Designing a minibinder against AdaA

Target, the Alicyclobacillus bifunctional transcriptional activator/DNA repair enzyme AdaA: MIRRDTKFDGKWYIGIVSTGIVCFPSCRSRLPKRENVRVFATLEDALRAGFRPCKRCKPDHPLGQSPDAEVANRVMEIIECRFHESLTLNALADELNMSPYHLQRTFKRFTGVSPAAELQRVRLQRAKERLETTDVPIRDIARHVGYQSASHFSATFRKTFGVSPNDYRSALKNESVRRQRRPNCSSEERHHA

Starting binder: GPAEERAQQALVDIVIVVLEEGDSLSPRQRQRLIRRLERMLDDPRYRGVYMVVYNLIKYLRAQ

Backbone model:
């Protein structure tokens, strides 16, 4: 199997201030000093900032898969910023002026998962963080991360993390109480912040 | 703006470490970088490069 040293290509871009060139991360050019490096999420952003495509790695060339990578990155950005919205495949496709089939195929080819699977992952991770850091009711967390049904949220969360949202939160509170228990002898208790 | 440029530089530092060190980062080094990147996800100064931060976390966790 041929391994490609291109795992970040199209996922972000490197601008080299001293030359004004934008490259893929895999480009064979040596990275300059940190003050001469810029990072861009999209090729469009780098071009808008005045950088020009590298002639060696050709991040703007169709064979470099820049258009597909930009679509995948745009979908990722939409999901990460708007996960609380109703983001159906059809809605994403309409916004990007693509067929739903083409969008799903392109995104899956580039990222390894469907847009729906990535949206679910992001929603559940955000919900997990809210369970850890707040006392907001489970039903409200579900709504805040974009689920229409608390029961569907709870089933999906359990399938993903192995425990229900309520049990997950209860386990954290029990662990916190146990760590805060009064010491039998102060020299025997160890706490980490 | 200038605040966004300072935020960009902090991210650049991590990108350079990942590109240079890659697979040779220790688990402790990876966790430290992940914690820094996670704080960036919630910081509006990184909105324009949110996907860079996200993809770095994904990479480091997969190690």
């Amino acid at each position: 199997m041929i391994r490609r040293d291109t795992k970040f290509d199209g996922k972000w871009y490197i601008g080299i201030v001293s030359t004004g060139i934008v490259c893929f991360p895999s480009c064979r050019s040596r990275l300059p000093k940190r003050e001469n490096v810029r990072v861009f999420a999209t090729l469009e952003d780098a071009l808008r900032a005045g950088f020009r495509p590298c002639k060696r790695c050709k991040p703007d060339h169709p064979l470099g898969q820049s258009p597909d990578a930009e679509v995948a990155n745009r979908v990722m950005e939409i999901i990460e910023c708007r996960f609380h919205e109703s983001l159906t495949l059809n809605a994403l496709a309409d916004e990007l002026n693509m067929s739903p089939y083409h969008l799903q195929r392109t995104f899956k080819r580039f990222t390894g998962v469907s847009p729906a699977a990535e949206l679910q992952r992001v929603r559940l991770q955000r919900a997990k963080e809210r369970l850890e850091t707040t006392d907001v009711p489970i039903r409200d967390i579900a709504r805040h991360v974009g689920y229409q049904s608390a029961s569907h949220f709870s089933a999906t969360f359990r399938k993903t993390f192995g425990v229900s949202p309520n049990d997950y939160r209860s386990a954290l509170k029990n662990e916190s109480v146990r760590r805060q228990r009064r010491p039998n002898c102060s020299s025997e208790e160890r706490h980490h912040a | 703006g200038p605040a966004e440029e300072r935020a960009q530089q902090a991210l650049v530092d991590i990108v350079i470490v990942v590109l240079e060190e890659g697979d040779s980062l220790s688990p402790r080094q990876r966790q430290r970088l992940i914690r820094r990147l996670e704080r960036m996800l919630d910081d509006p100064r990184y909105r324009g490069v949110y996907m860079v931060v996200y993809n770095l976390i994904k990479y480091l966790r997969a190690q």

The binder's first helix lies against target F8, R34 and the V37–V39 strand. Its third helix runs from target K7, F8, K11 and W12 to helical residues M76, E80 and E118. All structures and binding changes here are computed predictions, not observations. Each mutation alters the incumbent, the best binder so far, which stays in place until a mutant beats it.

1. What happens when V12L and G48M are combined? The modelled interaction gets weaker. Binder V12 rests on target V37 and R38, while G48 only grazes target A41 and D45. Both replacements add bulk, which may crowd the interface, but the mutant has no reliable pose and neither can be blamed alone.

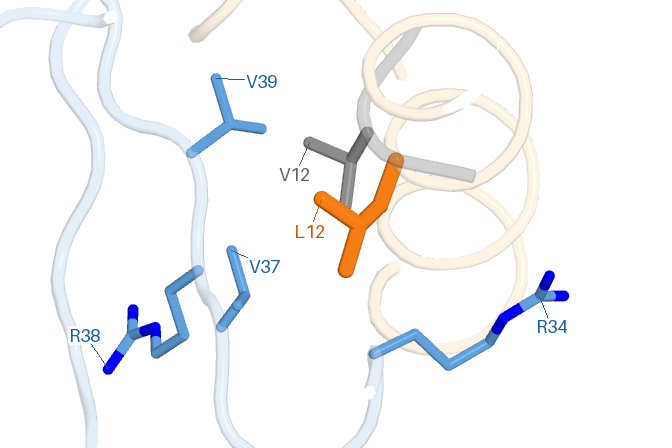
V12L beside target R34, V37, R38 and V39, with the old side chain gray, the new one orange and target residues blue. Here and below, any dashes link polar atoms that lie close in one sampled model; the description keeps to bonds found in a majority of the models.

2. How does L56S fare? It is expected to be a weaker binder. Leucine lies against target W12, and the small, polar serine may cover that ring poorly. With no dependable pose, this remains a guess.

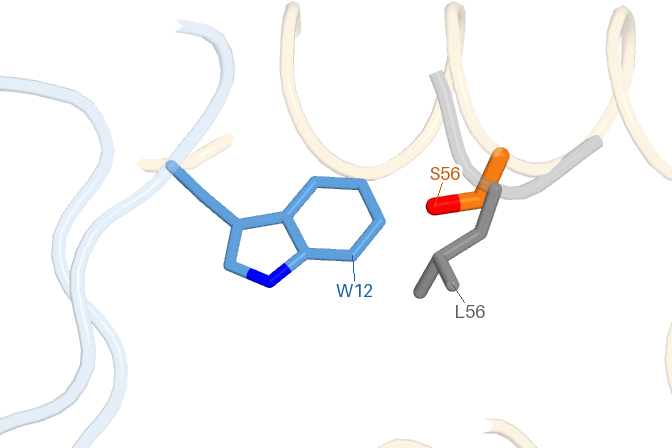
L56S beside target W12.

3. What does V49G do? The modelled interaction gets weaker. This loop valine only brushes target V39 and A41, and glycine makes no lasting contact. The binder shifts and its Y50 stops packing against target E80, though its first helix gains contacts. Glycine's flexibility may unsettle the approach to the third helix.

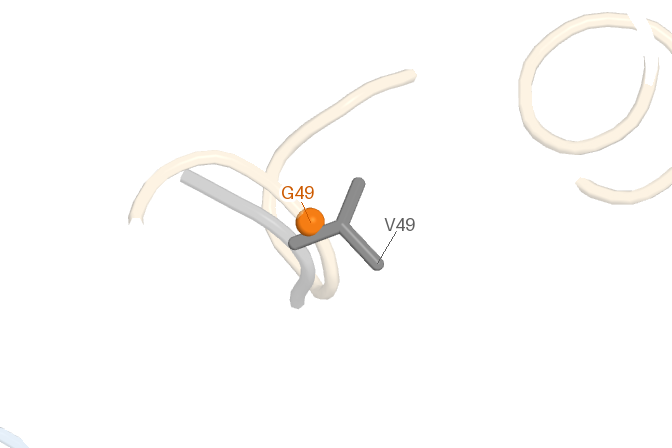
V49G in the binder's loop.

4. What follows from Q9E with Y54S? The modelled interaction stays about level. Binder position 9 loses its hydrogen bond to the target R34 backbone, and position 54 loses target M76 and E118. In a shifted pose, binder V15 and L19 pick up target W12, perhaps compensating. Neither mutation is kept.

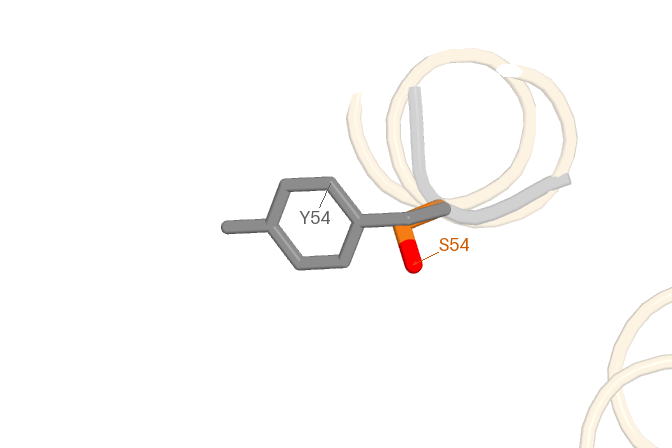
Y54S on the binder's third helix.

5. What about V49M with L56V? This mutant is expected to be a weaker binder. It lengthens a side chain at the edge of target V39 and A41 and shortens the one on target W12. No trustworthy pose emerges, so their effects cannot be separated.

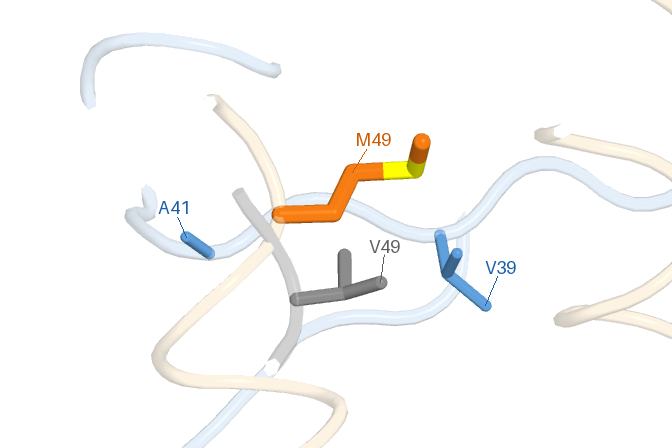
V49M beside target V39 and A41.

6. How do Q8N and Y50R change things? The modelled interaction gets much stronger, and both enter the incumbent. Binder Y50 hydrogen-bonds to target E80, whereas arginine forms salt bridges with both E80 and E118, despite the target's positive R121 nearby. Binder N8 only skims target V37–V39, and binder L41 gains a backbone hydrogen bond to target R121. Charge pairing is the likelier cause, although neither mutation is tested alone.

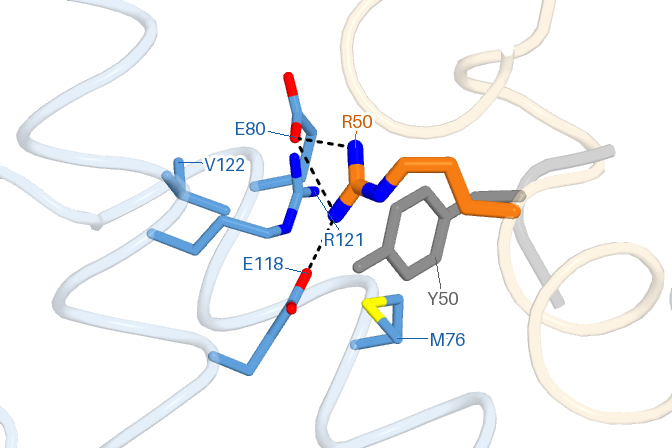
Y50R among target M76, E80, E118, R121 and V122.

7. Where does I16F lead? The mutant is expected to bind about as well as the incumbent and is set aside. The ring keeps isoleucine's contact with target R34 and adds V37, but binder D13 loses its salt bridge to R34. Gains and losses appear to cancel.

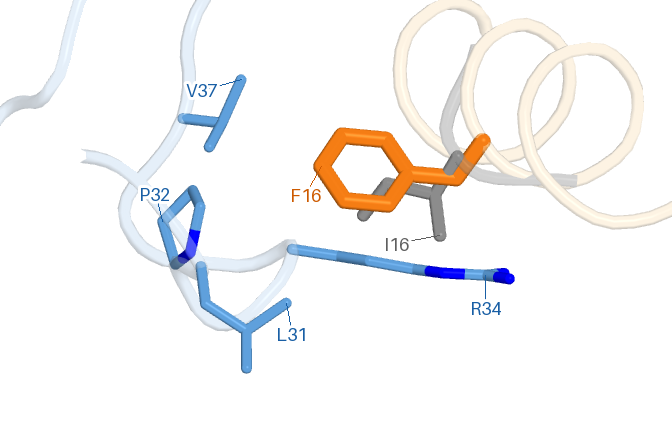
I16F near target L31, P32, R34 and V37.

8. What is the effect of Y59L? The modelled interaction gets much weaker. Tyrosine lies against target K7 and F8, while leucine reaches only F8. Binder V18 also loses F8, and binder K58 loses target R109. A broad aromatic ring probably covers the lysine chain and phenylalanine better than leucine can.

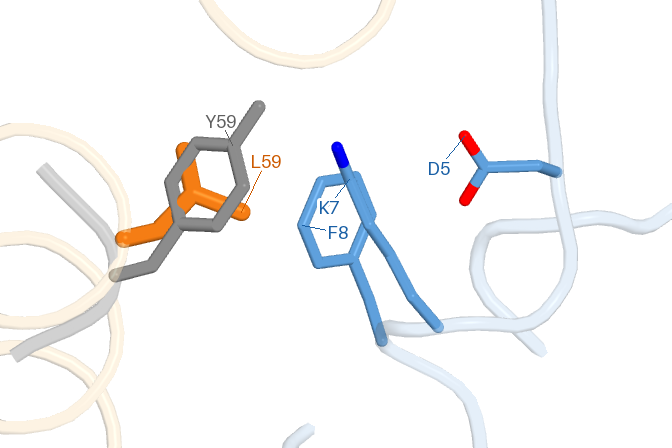
Y59L near target D5, K7 and F8.

9. How does M51F turn out? It is expected to be a much weaker binder. Phenylalanine retains methionine's contacts with target A72, N73, M76, F110 and T111 and adds K11. Yet binder V15 comes off target W12, and binder K58 off target R109. The rigid ring may wedge the surfaces apart.

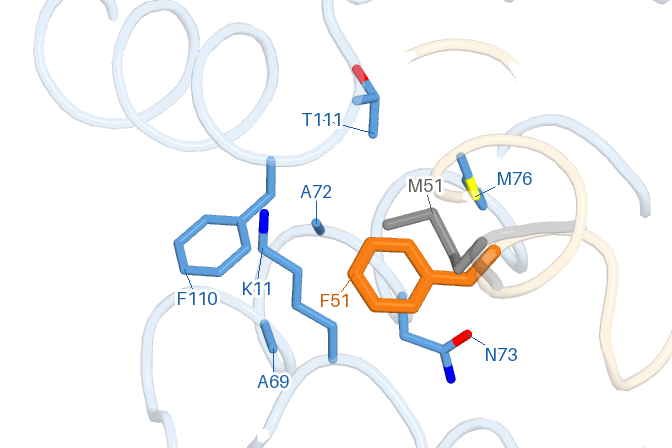
M51F among target K11, A72, N73, M76, F110 and T111.

10. What comes of L56Q? The modelled interaction gets stronger, and Q56 is carried forward. Leucine packs against target F8 and W12, whereas glutamine hardly reaches them, and binder R47 loses a salt bridge to target E80. These contacts do not explain the gain. They do suggest that serine's earlier result was not simply a matter of polarity.

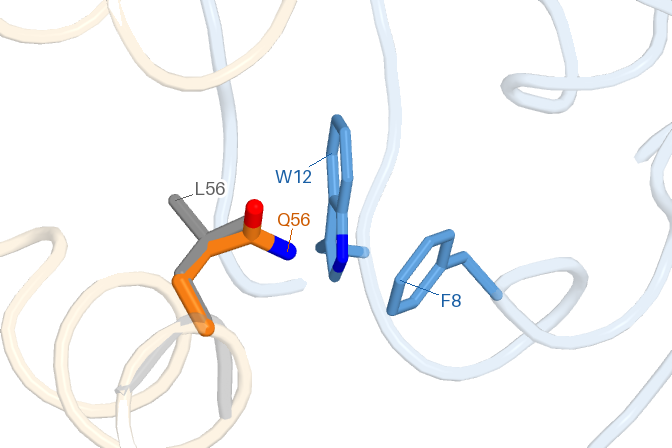
L56Q beside target F8 and W12.

11. What does D42Q bring? The mutant is expected to be a weaker binder. Aspartate forms a salt bridge with target R121 and rests on Q125; neutral glutamine has only a backbone hydrogen bond to Q125. Losing the charge pair probably matters, even though binder R47 regains target E80.

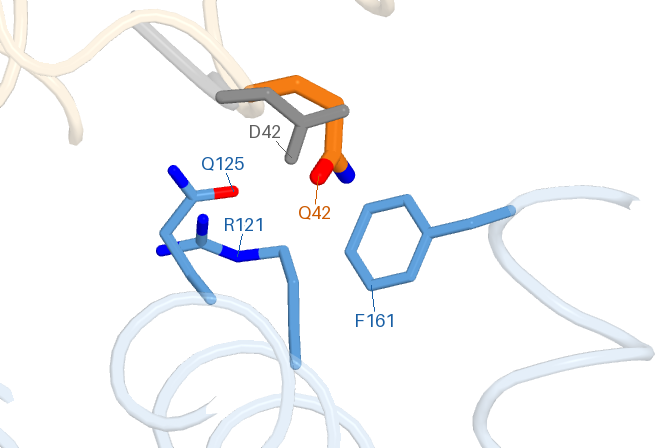
D42Q near target R121, Q125 and F161.

12. What happens with Y54Q? The modelled interaction gets much weaker. Tyrosine packs against target M76, T111, V113 and E118 and hydrogen-bonds to E118 and R121. Glutamine keeps only the T111 contact and the E118 hydrogen bond, and binder R50 loses its bridge to E118. The ring seems important in this arrangement, although Y54S was tolerated alongside Q9E, in another pose and before R50 arrived.

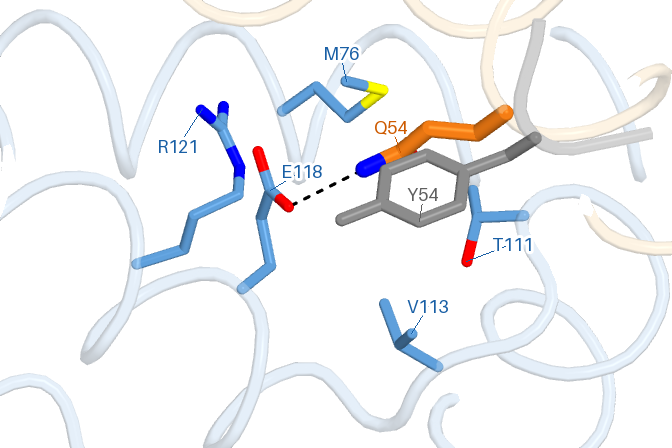
Y54Q among target M76, T111, V113, E118 and R121.

13. How do V18M and K58F fare together? The modelled interaction is essentially unchanged, and neither is retained. Binder position 18 loosens its hold on target F8, and position 58 keeps target R109 but loses G112. New salt bridges, from binder E5 to target R38 and binder D23 to target K7, may offset this.

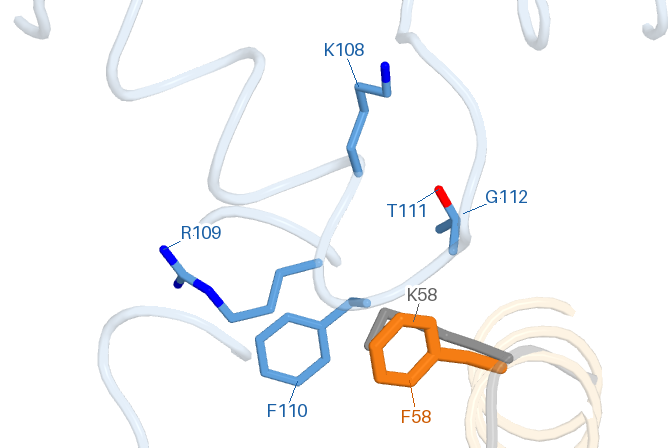
K58F beside target K108, R109, F110, T111 and G112.

14. What results from M51A? This mutant is expected to be a stronger binder and becomes the incumbent. Alanine keeps target A72 and N73 while giving up M76, F110 and T111. Binder N55 trades a hydrogen bond to target W12 for one to the F110 backbone, and binder R47 bridges to target E80 again. A small side chain may let the helix seat better.

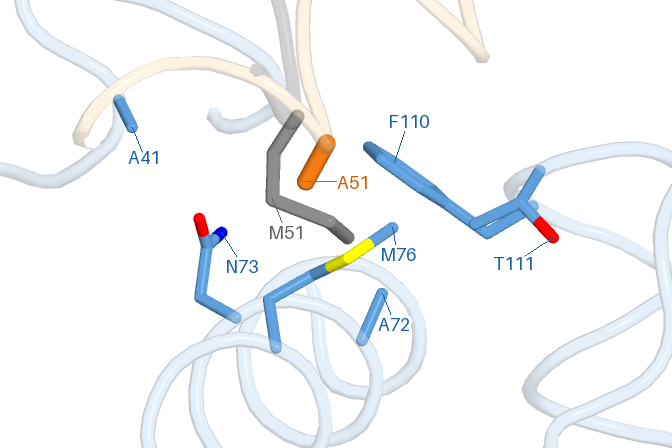
M51A among target A41, A72, N73, M76, F110 and T111.

15. And A51L? The modelled interaction gets weaker. Leucine adds target M76 and F110 to alanine's contacts, yet touching more of the target does not help. With methionine and phenylalanine also trailing alanine, space here appears to be tight.

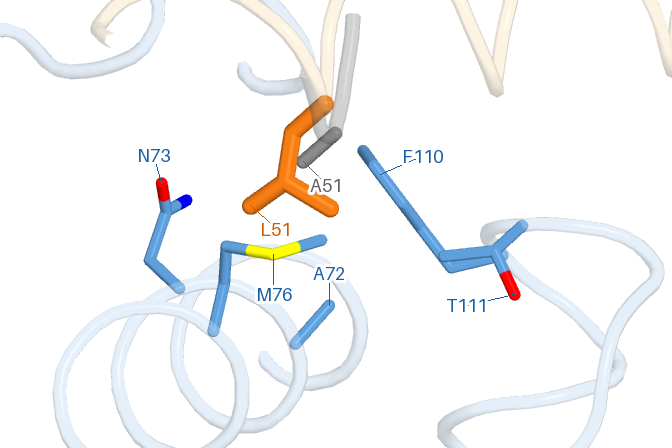
A51L among target A72, N73, M76, F110 and T111.

16. What does N55P do? The mutant is expected to be a much weaker binder. Proline touches target F8, W12 and F110 but forfeits asparagine's hydrogen bond to the F110 backbone. It also lacks the backbone NH that a helix relies on, so it may distort the third helix.

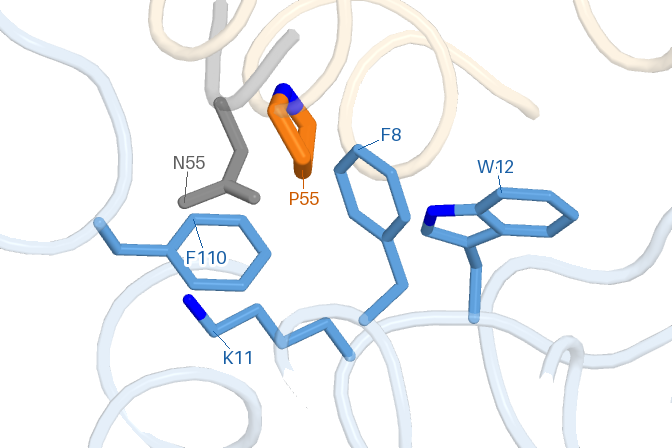
N55P among target F8, K11, W12 and F110.

17. What follows from P44V with R47Y? The modelled interaction gets much weaker. Binder R47 forms salt bridges with target E80 and E129. Tyrosine instead hydrogen-bonds to target D45 and packs against M76, E77 and E80. Position 44, previously in faint contact, gains a backbone hydrogen bond to target Q125. The pose shifts, and binder L41 loses its bond to target R121. The lost charge is a plausible cause, but the valine may contribute.

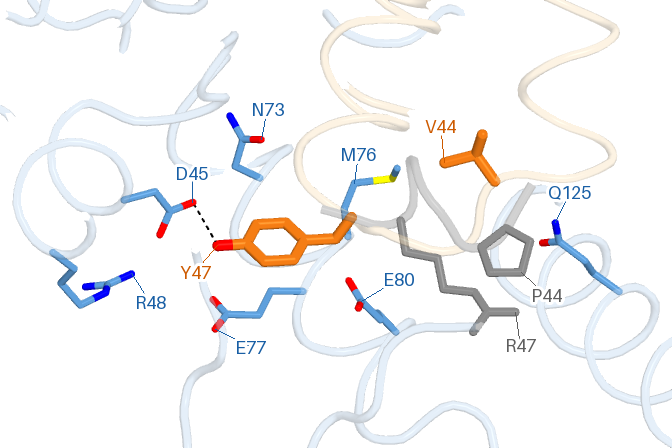
R47Y and P44V near target D45, M76, E77, E80 and Q125.

18. How does Y59D fare? It is expected to be a much weaker binder, with no reliable pose. Aspartate could in principle pair with target K7, but it cannot cover K7 and F8 as tyrosine does. As with leucine, the missing ring is the likely cost.

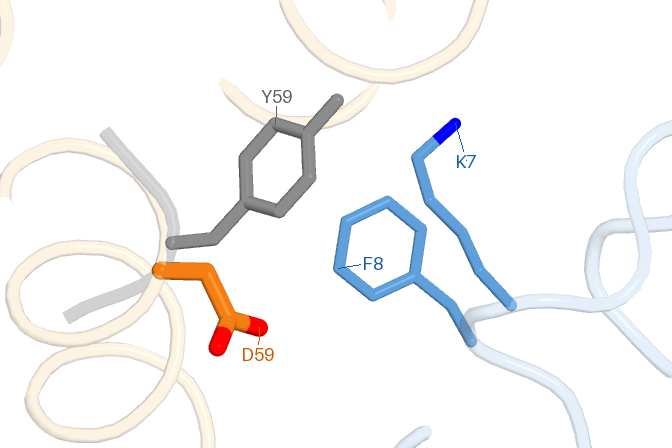
Y59D beside target K7 and F8.

The best design is mutant 14, which carries Q8N, Y50R, M51A and L56Q. It has a confidently modelled interface and is expected to be a much stronger binder than the starting design.

Final binder: GPAEERANQALVDIVIVVLEEGDSLSPRQRQRLIRRLERMLDDPRYRGVRAVVYNQIKYLRAQ

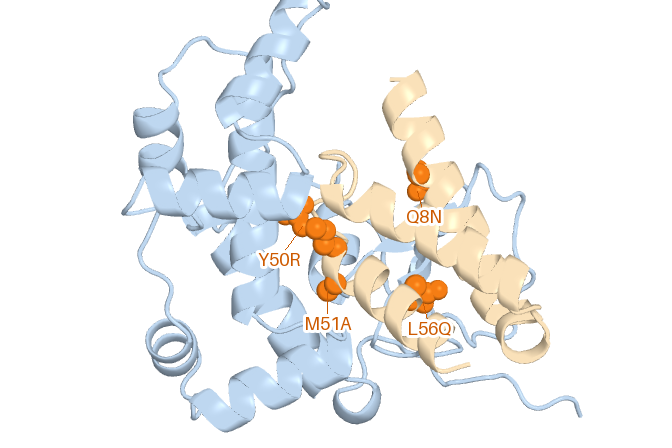
The final complex, with the target pale blue, the binder pale orange and side chains that differ from the start as orange spheres.

The predictions favor matching the target's charges: binder R50 against target E80 and E118, binder D42 against target R121, and probably binder R47 against target E80 and E129. They favor tyrosine at binder position 59, over target K7 and F8, and at 54, among target M76, T111, V113 and E118. Position 51 does best with a small alanine against target A72 and N73, and 55 with asparagine bonding to the target F110 backbone. Glutamine is preferred at 56, for reasons that remain unclear. On the first helix, nonpolar V12, V15, I16, V18 and L19 cover target V37, W12, L31, F8 and P25, while binder D13 pairs with target R34, though no mutant establishes that these are optimal. The predictions argue against bulk at 51, glycine at 49, proline at 55, serine at 56, neutralizing D42 and stripping the ring from Y54 or Y59 in the final arrangement.